Researcher: A leucine sits in a loop of the bacterial ribosome hibernation promoting factor, a hydrophobic side chain between a lysine and an asparagine. That protein is our target, and the binder is an antibody Fv.

The target sequence is: MNFNITARHFKLKDDLKNYVEEKVKKLDRYYDNILEVDVVLGWEKLNRYTELRIKVYNKQIVIKEVSDEIRKSFDLALDRAERQLKKYKEKLRNPAKSKTVEV

The starting design is: VH: QVQLVQSGAEVKKPGESVKVSCKASGYTFTDSYMHWVRQAPGQGLEWMGWIKPEDGDTQYNEKFKGRVTITADKSTSTAYMELSSLRSEDTAVYYCARHYGSDMYWGQGTTVTVSS VL: DIQMTQSPSSLSASVGDRVTITCKASQNIYYALAWYQQKPGKAPKLLISSGTTLQSGVPSRFSGSGSGTDFTLTISSLQPEDFATYFCQQRYGDRVTFGQGTKVEIK

Co-folded model of the target and the binder:
């Protein structure tokens, strides 16, 4: 699995960087169909946002979350991503009925 | 511990200006935003603007643009809000509030009374 | 600017009642919403940040839900100390806006 992390308009400190890396490694351990994870963390005035792009075989899961704290925006984005990955994994369990699902 | 101490109550006449101070202590003054919010008697909260003390960037409520100026002095860790051309409708309690992450810490409020 | 429409404007309820207050944003603000409690003569007190995050020291009977445009503050069992005015606040736009407030009165 390829992993990228980008910080926009703030300095990414080691504690947050390590937190994000640990969570993505855990995600890859539980969902073995992940090809790529791109994480963008950003500051824009009062906003603290996370953009999360997760590439799986035949689709890309794209999540944006915004709050007033960067770790919270990442946690929210990750929670949504896990729910969508769970749905994708369930569709792989039943391949005869699988179709592309936009989420 | 975070402490925001505002200047004392003001009584003004229409057409005058008022400048309220907000002295910050217990944190790094440049690590956060400072908001100004007012509340007229019996009314809701009305956001006036914010300043980022680090670089002096500001944003204002359009209602007050042209009458409000928000500034910060890093050397004294003090934020200021000046409202000009006062009207009786400007009678309110004026609050400063530190916004850091999700946290909001409010000053004690400054009562400004505008009467003829 | 992002308008925040809060309802109801006021309500009366008994101790032990479940109270819900709603806030609707004029556009998607994701989770950039806070809830405040204000008692007469006091500065507002932050209850909920980021739409759903309960602040330290706030009783667990308070909860926030929703995202995007529709948000709800819930008091699961109203207590006598909960009579107050409640405000939502969006923190998404360059300019902050508050809802007009909801006055909760105890019967």
């Amino acid at each position: 699995m390829n992993f990228n992390i980008t910080a926009r308009h703030f300095k990414l400190k080691d504690d947050l960087k390590n937190y994000v890396e640990e969570k993505v490694k855990k995600l890859d351990r539980y969902y073995d169909n992940i090809l790529e994870v791109d994480v963008v963390l950003g500051w824009e005035k009062l906003n603290r946002y996370t953009e999360l792009r997760i590439k799986v075989y035949n689709k890309q899961i794209v999540i944006k979350e915004v709050s007033d704290e960067i770790r919270k925006s990442f946690d929210l984005a990750l929670d949504r991503a896990e729910r969508q990955l769970k749905k994708y994994k369930e569709k792989l369990r039943n391949p005869a009925k699988s179709k592309t699902v936009e989420v | 511990q975070v402490q925001l101490v505002q200047s004392g109550a003001e009584v003004k006449k229409p057409g005058e200006s008022v400048k309220v101070s907000c002295k910050a202590s217990g944190y790094t003054f440049t690590d956060s935003y400072m908001h100004w919010v007012r509340q007229a008697p019996g009314q809701g909260l009305e956001w006036m603007g914010w300043i980022k003390p680090e670089d002096g960037d500001t944003q204002y409520n359009e209602k007050f643009k042209g009458r409000v100026t928000i500034t910060a002095d890093k050397s004294t860790s003090t934020a200021y809000m000046e409202l000009s051309s006062l009207r009786s409708e400007d009678t309110a309690v004026y609050y400063c509030a530190r916004h850091y992450g999700s946290d909001m810490y409010w000053g004690q409020g400054t009562t400004v009374t505008v009467s003829s | 600017d992002i308008q925040m429409t809060q309802s109801p404007s006021s309500l009366s309820a008994s101790v032990g009642d479940r109270v819900t207050i709603t806030c609707k944003a004029s556009q998607n603000i994701y989770y950039a919403l806070a809830w405040y409690q204000q008692k007469p003569g006091k500065a507002p007190k932050l209850l909920i940040s980021s739409g759903t995050t309960l602040q330290s020291g706030v009783p667990s009977r308070f909860s926030g839900s929703g995202s995007g445009t529709d948000f709800t503050l819930t008091i699961s069992s109203l207590q006598p100390e909960d009579f107050a005015t409640y405000f939502c606040q969006q923190r998404y736009g360059d300019r902050v806006t508050f809802g007009q407030g909801t006055k909760v009165e105890i019967k």

Where do they meet?

Modeller: All structures, gains, losses and neutral effects here are computed estimates, not measurements. Numbering is sequential along each chain; binder residues are marked heavy or light, and the rest are the target's. Heavy Tyr33, His35 and Trp50 surround that leucine, Leu46, while heavy Asp57 pairs with Lys45. Light Tyr30 and Tyr31 lie along the strand containing Val66, and light Ser50 and Arg91 engage Asp68. Each step is compared with the parent, the best design so far.

Researcher: What does light Ala32→Val do in CDR-L1?

Modeller: It is predicted to be beneficial and joins the parent. Alanine only grazes Val66, whereas valine rests against Val66 and Ser67, so its branched side chain probably fills spare room. Light Ser50 gains a hydrogen bond to Ser67, though light Arg91 loses its packing against Asp68.

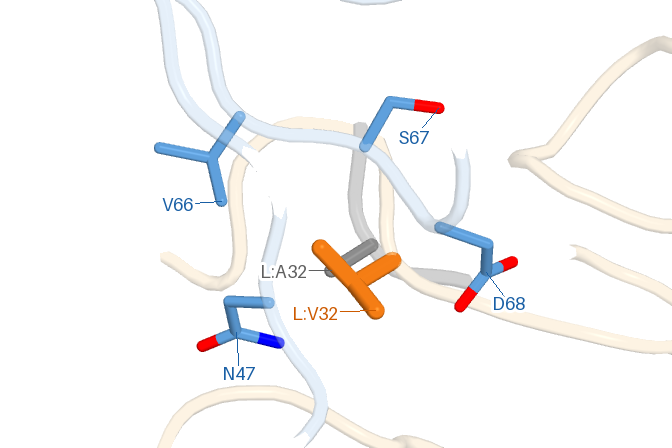
Light Ala32→Val near Val66 and Ser67, with the old side chain gray, the new one orange and target residues blue. These views use one predicted model apiece and draw its polar contacts as dashes; only those that persist from model to model count as bonds in the text.

Researcher: And light Tyr31→Leu with light Gly93→Pro?

Modeller: The pair is predicted to be deleterious, so the parent stays. Leucine keeps the backbone hydrogen bond with Val66 and the contact with Leu76, but trades Glu65 for Lys72. Proline, in CDR-L3, merely brushes Glu44 through Asn47. Either the lost aromatic ring or a stiffer loop could be responsible.

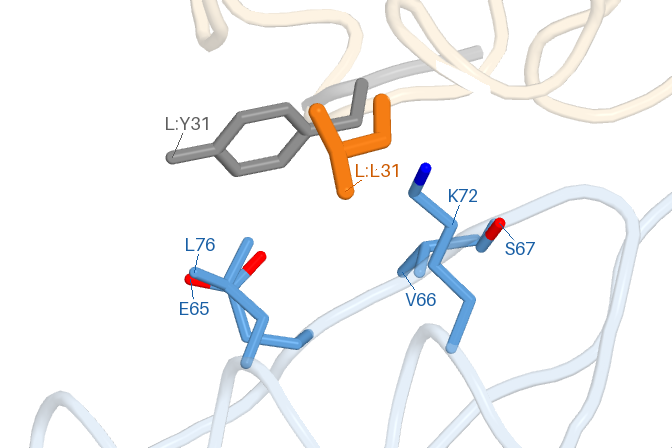
Light Tyr31→Leu with Glu65, Val66, Lys72 and Leu76.

Researcher: What about light Tyr30→Lys and Ser50→Gly?

Modeller: They are predicted to be strongly deleterious, and the binder has no reliable placement. In the parent, the tyrosine covers Lys64 and Val66, and the CDR-L2 serine hydrogen-bonds to Ser67 and Asp68. Lysine might repel Lys64, while glycine removes the hydroxyl.

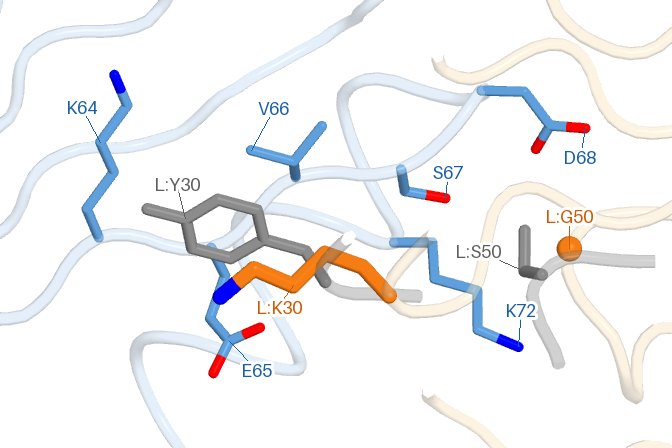
Light Tyr30→Lys and Ser50→Gly with Lys64, Val66, Ser67 and Asp68.

Researcher: How do light Tyr31→Asp and Ser50→Leu fare?

Modeller: The prediction is strongly deleterious, with the docking uncertain. Aspartate would put a negative charge where the ring meets Glu65 and Leu76, and leucine's side chain cannot replace serine's hydrogen bonds.

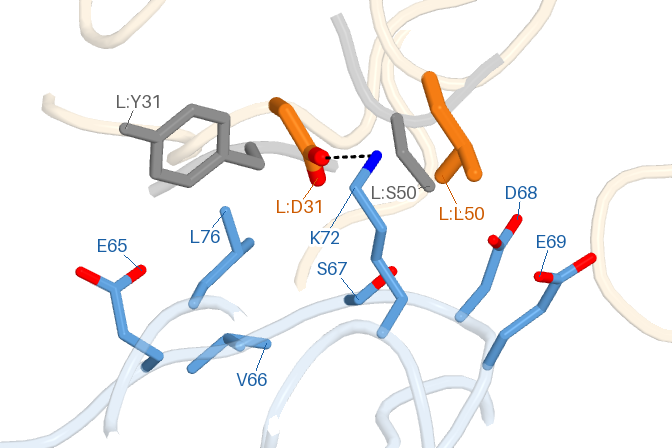
Light Tyr31→Asp and Ser50→Leu with Glu65, Asp68 and Leu76.

Researcher: In CDR-H3, what comes of heavy His99→Phe?

Modeller: This substitution alone is predicted to be strongly deleterious. The parent's histidine lies against Leu46; phenylalanine finds no lasting contact, and the binder docks differently. Histidine's smaller size or polar nitrogens may help shape the pocket, even though its partner is hydrophobic.

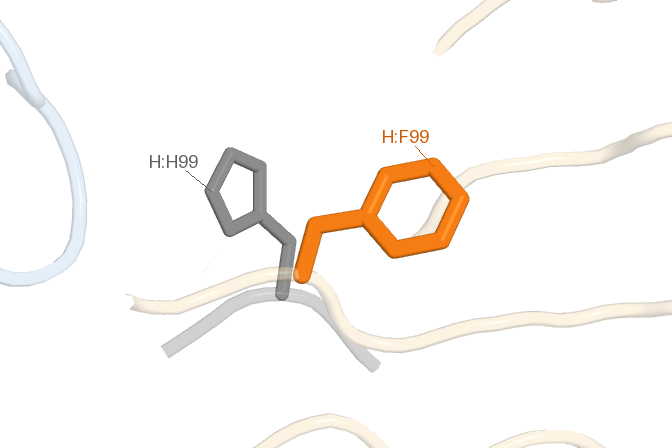
Heavy His99→Phe, with the old binder laid onto the new pose and no target residue close enough to draw.

Researcher: And heavy Trp50→Phe with heavy His99→Tyr?

Modeller: Together they are predicted to be strongly deleterious, leaving no trustworthy arrangement. Phenylalanine offers less surface than the tryptophan that supports Lys45, and tyrosine may crowd Leu46. Their effects cannot be separated.

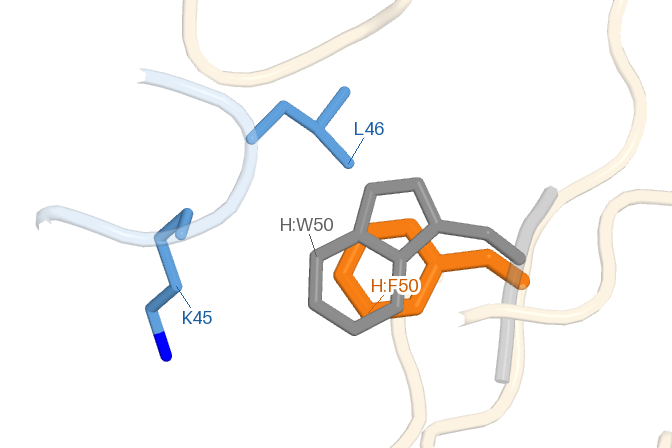
Heavy Trp50→Phe near Lys45 and Leu46, with the variant laid onto the parent's pose.

Researcher: What follows from heavy His35→Leu plus light Val32→Tyr and Ser50→Asp?

Modeller: A strongly deleterious effect is predicted, and the complex is unresolved. The histidine only skims Leu46 in this parent. Tyrosine may be too large for valine's place against Val66 and Ser67, and aspartate would face the like charge of Asp68.

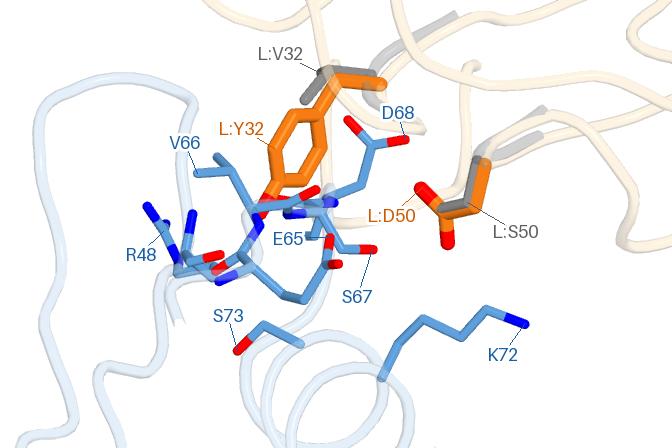
Light Val32→Tyr and Ser50→Asp near Val66, Ser67 and Asp68, overlaid on the parent's pose.

Researcher: How about heavy Tyr33→Gly with light Tyr92→Glu and Gly93→His?

Modeller: This step is predicted to be strongly deleterious, without a dependable pose. Heavy Tyr33 contacts Lys45 and Leu46 and hydrogen-bonds to the Lys45 backbone, while light Tyr92 covers Val66. Removing both rings plausibly strips support from both loop and strand.

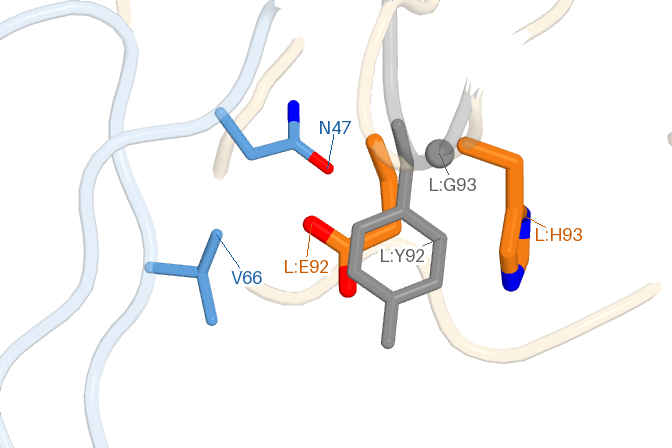
Light Tyr92→Glu and Gly93→His near Asn47 and Val66, overlaid on the parent's pose.

Researcher: What does heavy Gly101→Leu change?

Modeller: It is predicted to be neutral and is not kept. Glycine scarcely reaches Asp68 and Glu69, whereas leucine leans on Glu69. Hydrophobic bulk probably earns little beside this acidic loop.

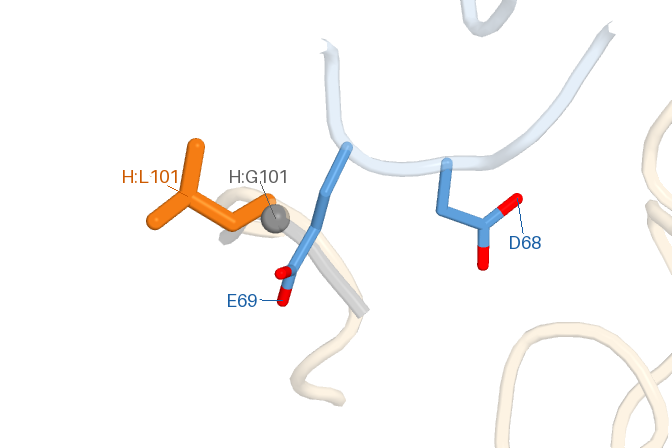
Heavy Gly101→Leu with Asp68 and Glu69.

Researcher: And heavy Ser102→Lys with light Tyr31→Val and Ser50→Phe?

Modeller: They are predicted to be strongly deleterious, and no clear docking emerges. Lysine might seem suited to Asp68 and Glu69, but it replaces a serine already hydrogen-bonded to Glu69. The light chain also loses its ring against Leu76 and its hydroxyl beside Asp68, so several causes are possible.

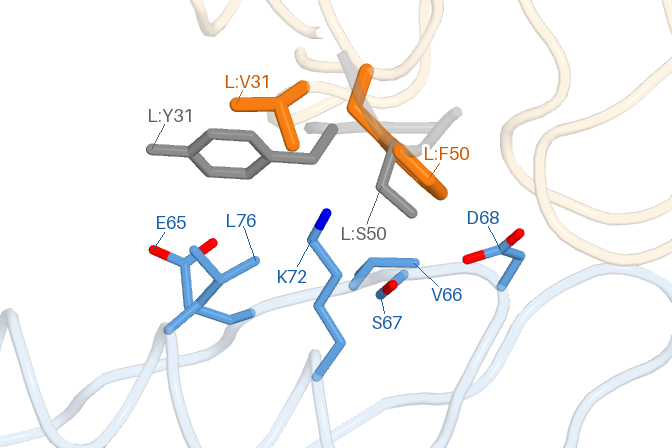
Light Tyr31→Val and Ser50→Phe with Glu65, Asp68, Lys72 and Leu76.

Researcher: What of heavy Asp57→Thr and Ser102→Asn, with light Thr53→Asp?

Modeller: The predicted effect is strongly deleterious. The binder shifts, and none of the new residues holds a contact. Gone are the salt bridge to Lys45 and the hydrogen bonds these positions make to Glu69 and Lys72, along with light Ser50's bond to Ser67. These polar links may jointly set the orientation.

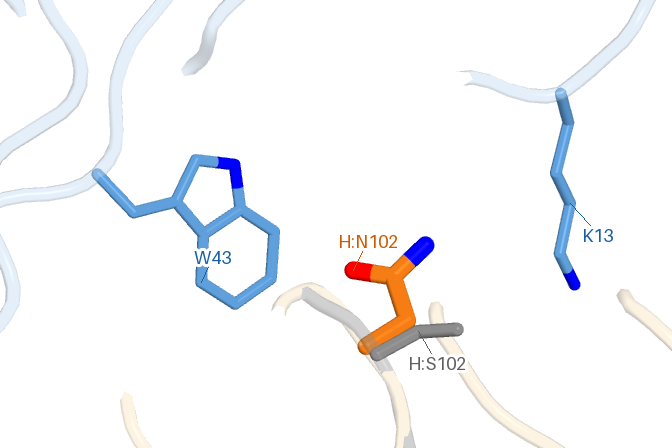
Heavy Ser102→Asn with Lys13 and Trp43, the old binder laid onto the new pose.

Researcher: What does light Gly93→Ala do by itself?

Modeller: It is predicted to be strongly deleterious. Glycine has no stable contact and alanine just grazes Leu46, so the contacts do not explain the loss.

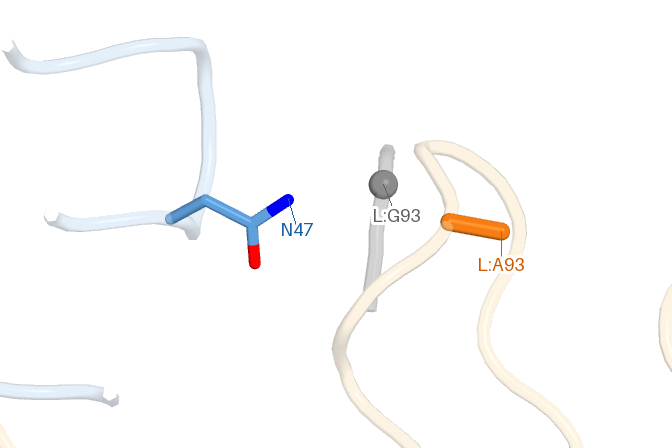
Light Gly93→Ala with Asn47.

Researcher: And light Tyr31→Phe with light Gly93→Arg?

Modeller: The pair is predicted to be beneficial, and both carry forward. Phenylalanine preserves the contacts with Glu65 and Leu76 and the backbone bond with Val66, suggesting that the hydroxyl is dispensable. Arginine's backbone forms hydrogen bonds to the Leu46 backbone and to Asn47, although light Tyr30 lets go of Lys64. A better-seated CDR-L3 could explain the gain, but neither substitution is isolated.

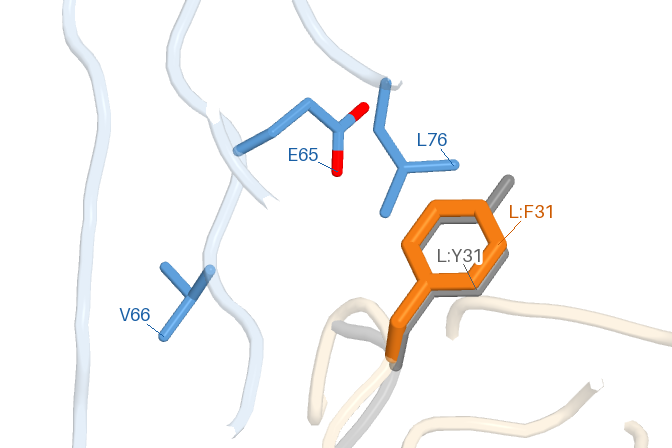
Light Tyr31→Phe with Glu65, Val66 and Leu76.

Researcher: How do light Ser50→Ile, Arg91→Lys and Tyr92→Phe compare?

Modeller: They are predicted to be strongly deleterious. In a shifted pose, isoleucine meets Val66 instead of bonding to Ser67 and Asp68, lysine lacks arginine's salt bridge to Asp68, and phenylalanine lies against the target's Glu44 and Tyr49 instead of Val66. Heavy Ser102 also loses Glu69. New contacts apparently cannot make up for releasing the acidic loop.

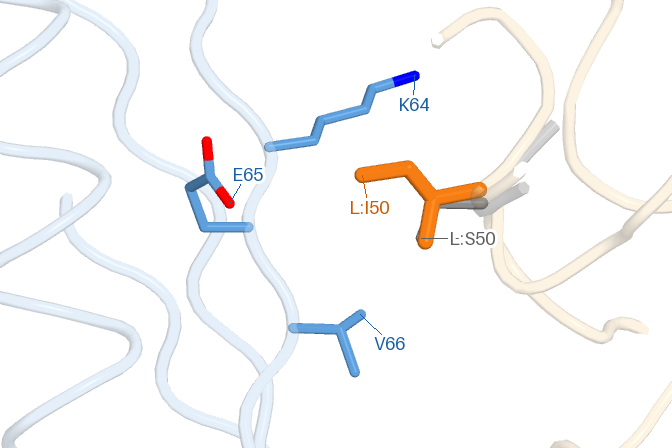
Light Ser50→Ile with Lys64, Glu65 and Val66, the old binder laid onto the new pose.

Researcher: What about heavy Gly101→Ala?

Modeller: The prediction is neutral, so glycine stays. Like leucine, alanine adds contact with Glu69 to no evident advantage. Elsewhere, light Tyr30 regains Lys64, but light Arg93 comes close to that same positive charge.

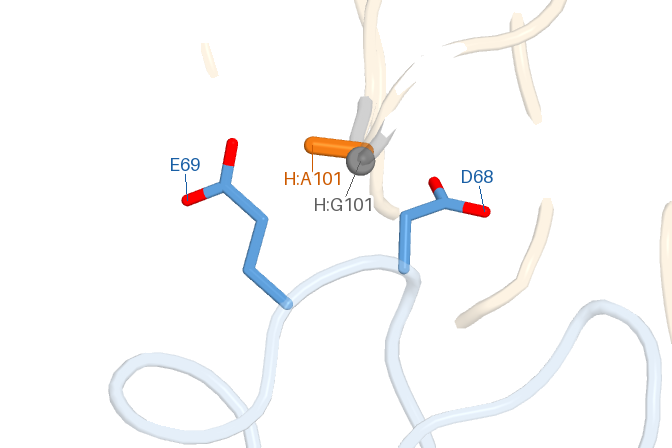
Heavy Gly101→Ala with Asp68 and Glu69.

Researcher: And heavy Tyr100→Phe and Ser102→Gly, with light Gly51→Ala?

Modeller: This combination is predicted to be beneficial and becomes the parent. Heavy Gly102 gives up serine's packing against Asp68 and Glu69 but bonds to Glu69 through its backbone. The other two positions make no steady contact before or after. Light Tyr30 recovers Lys64, while light Ser50 loses its bond to Ser67. The loops may settle better, though the contacts do not say which substitution helps.

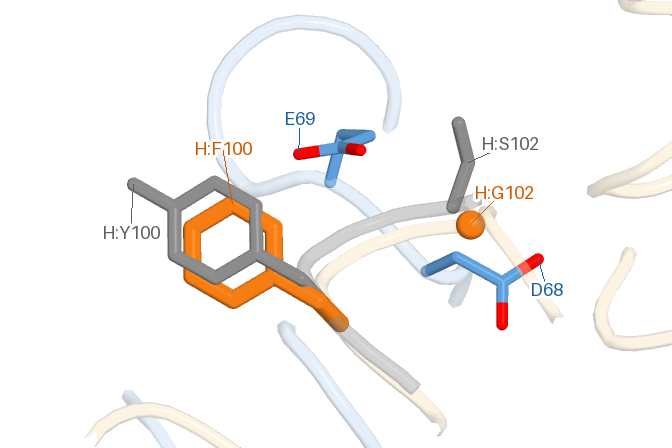
Heavy Tyr100→Phe and Ser102→Gly with Asp68 and Glu69.

Researcher: In CDR-H2, what does heavy Asp57→Glu do?

Modeller: A neutral effect is predicted, and aspartate remains. Glutamate keeps the salt bridge and also lies along Lys45, but heavy Trp50 loses its contact with that lysine, perhaps an even exchange.

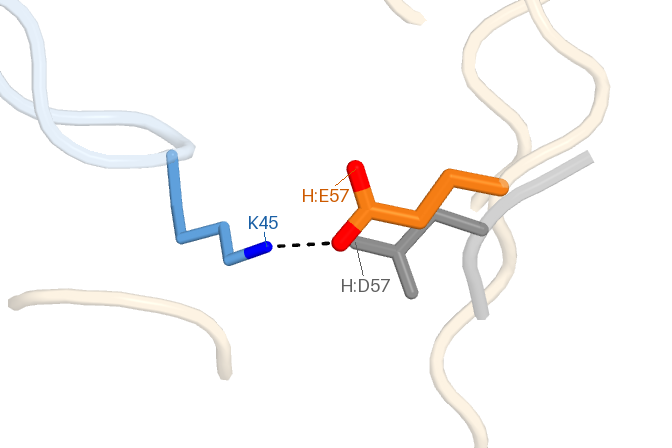
Heavy Asp57→Glu with Lys45.

Researcher: What comes of heavy His35→Val with light Ser50→Asp and Arg91→Lys?

Modeller: They are predicted to be strongly deleterious, with no credible placement. Valine may leave a gap where histidine meets Leu46. Aspartate could repel Asp68, and lysine may not reproduce arginine's salt bridge to it.

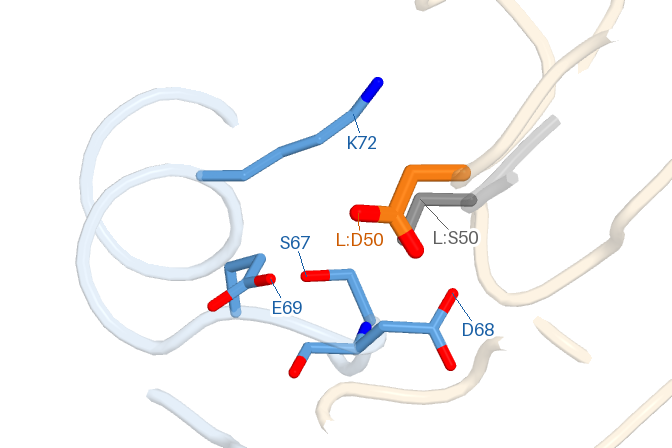
Light Ser50→Asp near Ser67, Asp68 and Lys72, overlaid on the parent's pose.

Researcher: Which design is best overall?

Modeller: The one carrying light Tyr31→Phe, Ala32→Val, Gly51→Ala and Gly93→Arg, plus heavy Tyr100→Phe and Ser102→Gly. Together these are predicted to be strongly beneficial relative to the start, and the interface is modelled with confidence.

Its sequence is: VH: QVQLVQSGAEVKKPGESVKVSCKASGYTFTDSYMHWVRQAPGQGLEWMGWIKPEDGDTQYNEKFKGRVTITADKSTSTAYMELSSLRSEDTAVYYCARHFGGDMYWGQGTTVTVSS VL: DIQMTQSPSSLSASVGDRVTITCKASQNIYFVLAWYQQKPGKAPKLLISSATTLQSGVPSRFSGSGSGTDFTLTISSLQPEDFATYFCQQRYRDRVTFGQGTKVEIK

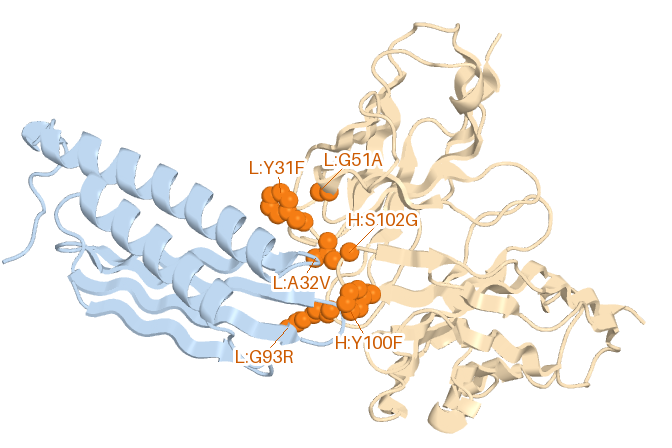
The whole final complex, with the target pale blue, the binder pale orange and side chains that differ from the start as orange spheres.

Researcher: So what does this target want from a binder?

Modeller: Around Lys45 and Leu46, the predictions favor the rings of heavy Tyr33, His35, Trp50 and His99, with an acid of either length at heavy 57. Along the Val66 strand, they favor aromatics at light 30, 31 and 92 and a compact valine at light 32. Asp68, Glu69 and Lys72 suit polar partners: light Ser50, Arg91, Thr52 and Thr53, and the backbone of heavy Gly102. Light Arg93 supplies backbone bonds to Leu46 and Asn47, though its benefit appears only alongside light Phe31.

The clearest things to avoid are phenylalanine at heavy 99 and alanine at light 93. Every step replacing light Ser50 is also predicted to be strongly deleterious, although always in company with other substitutions. Hydrophobic bulk at heavy 101 adds contact but no predicted benefit.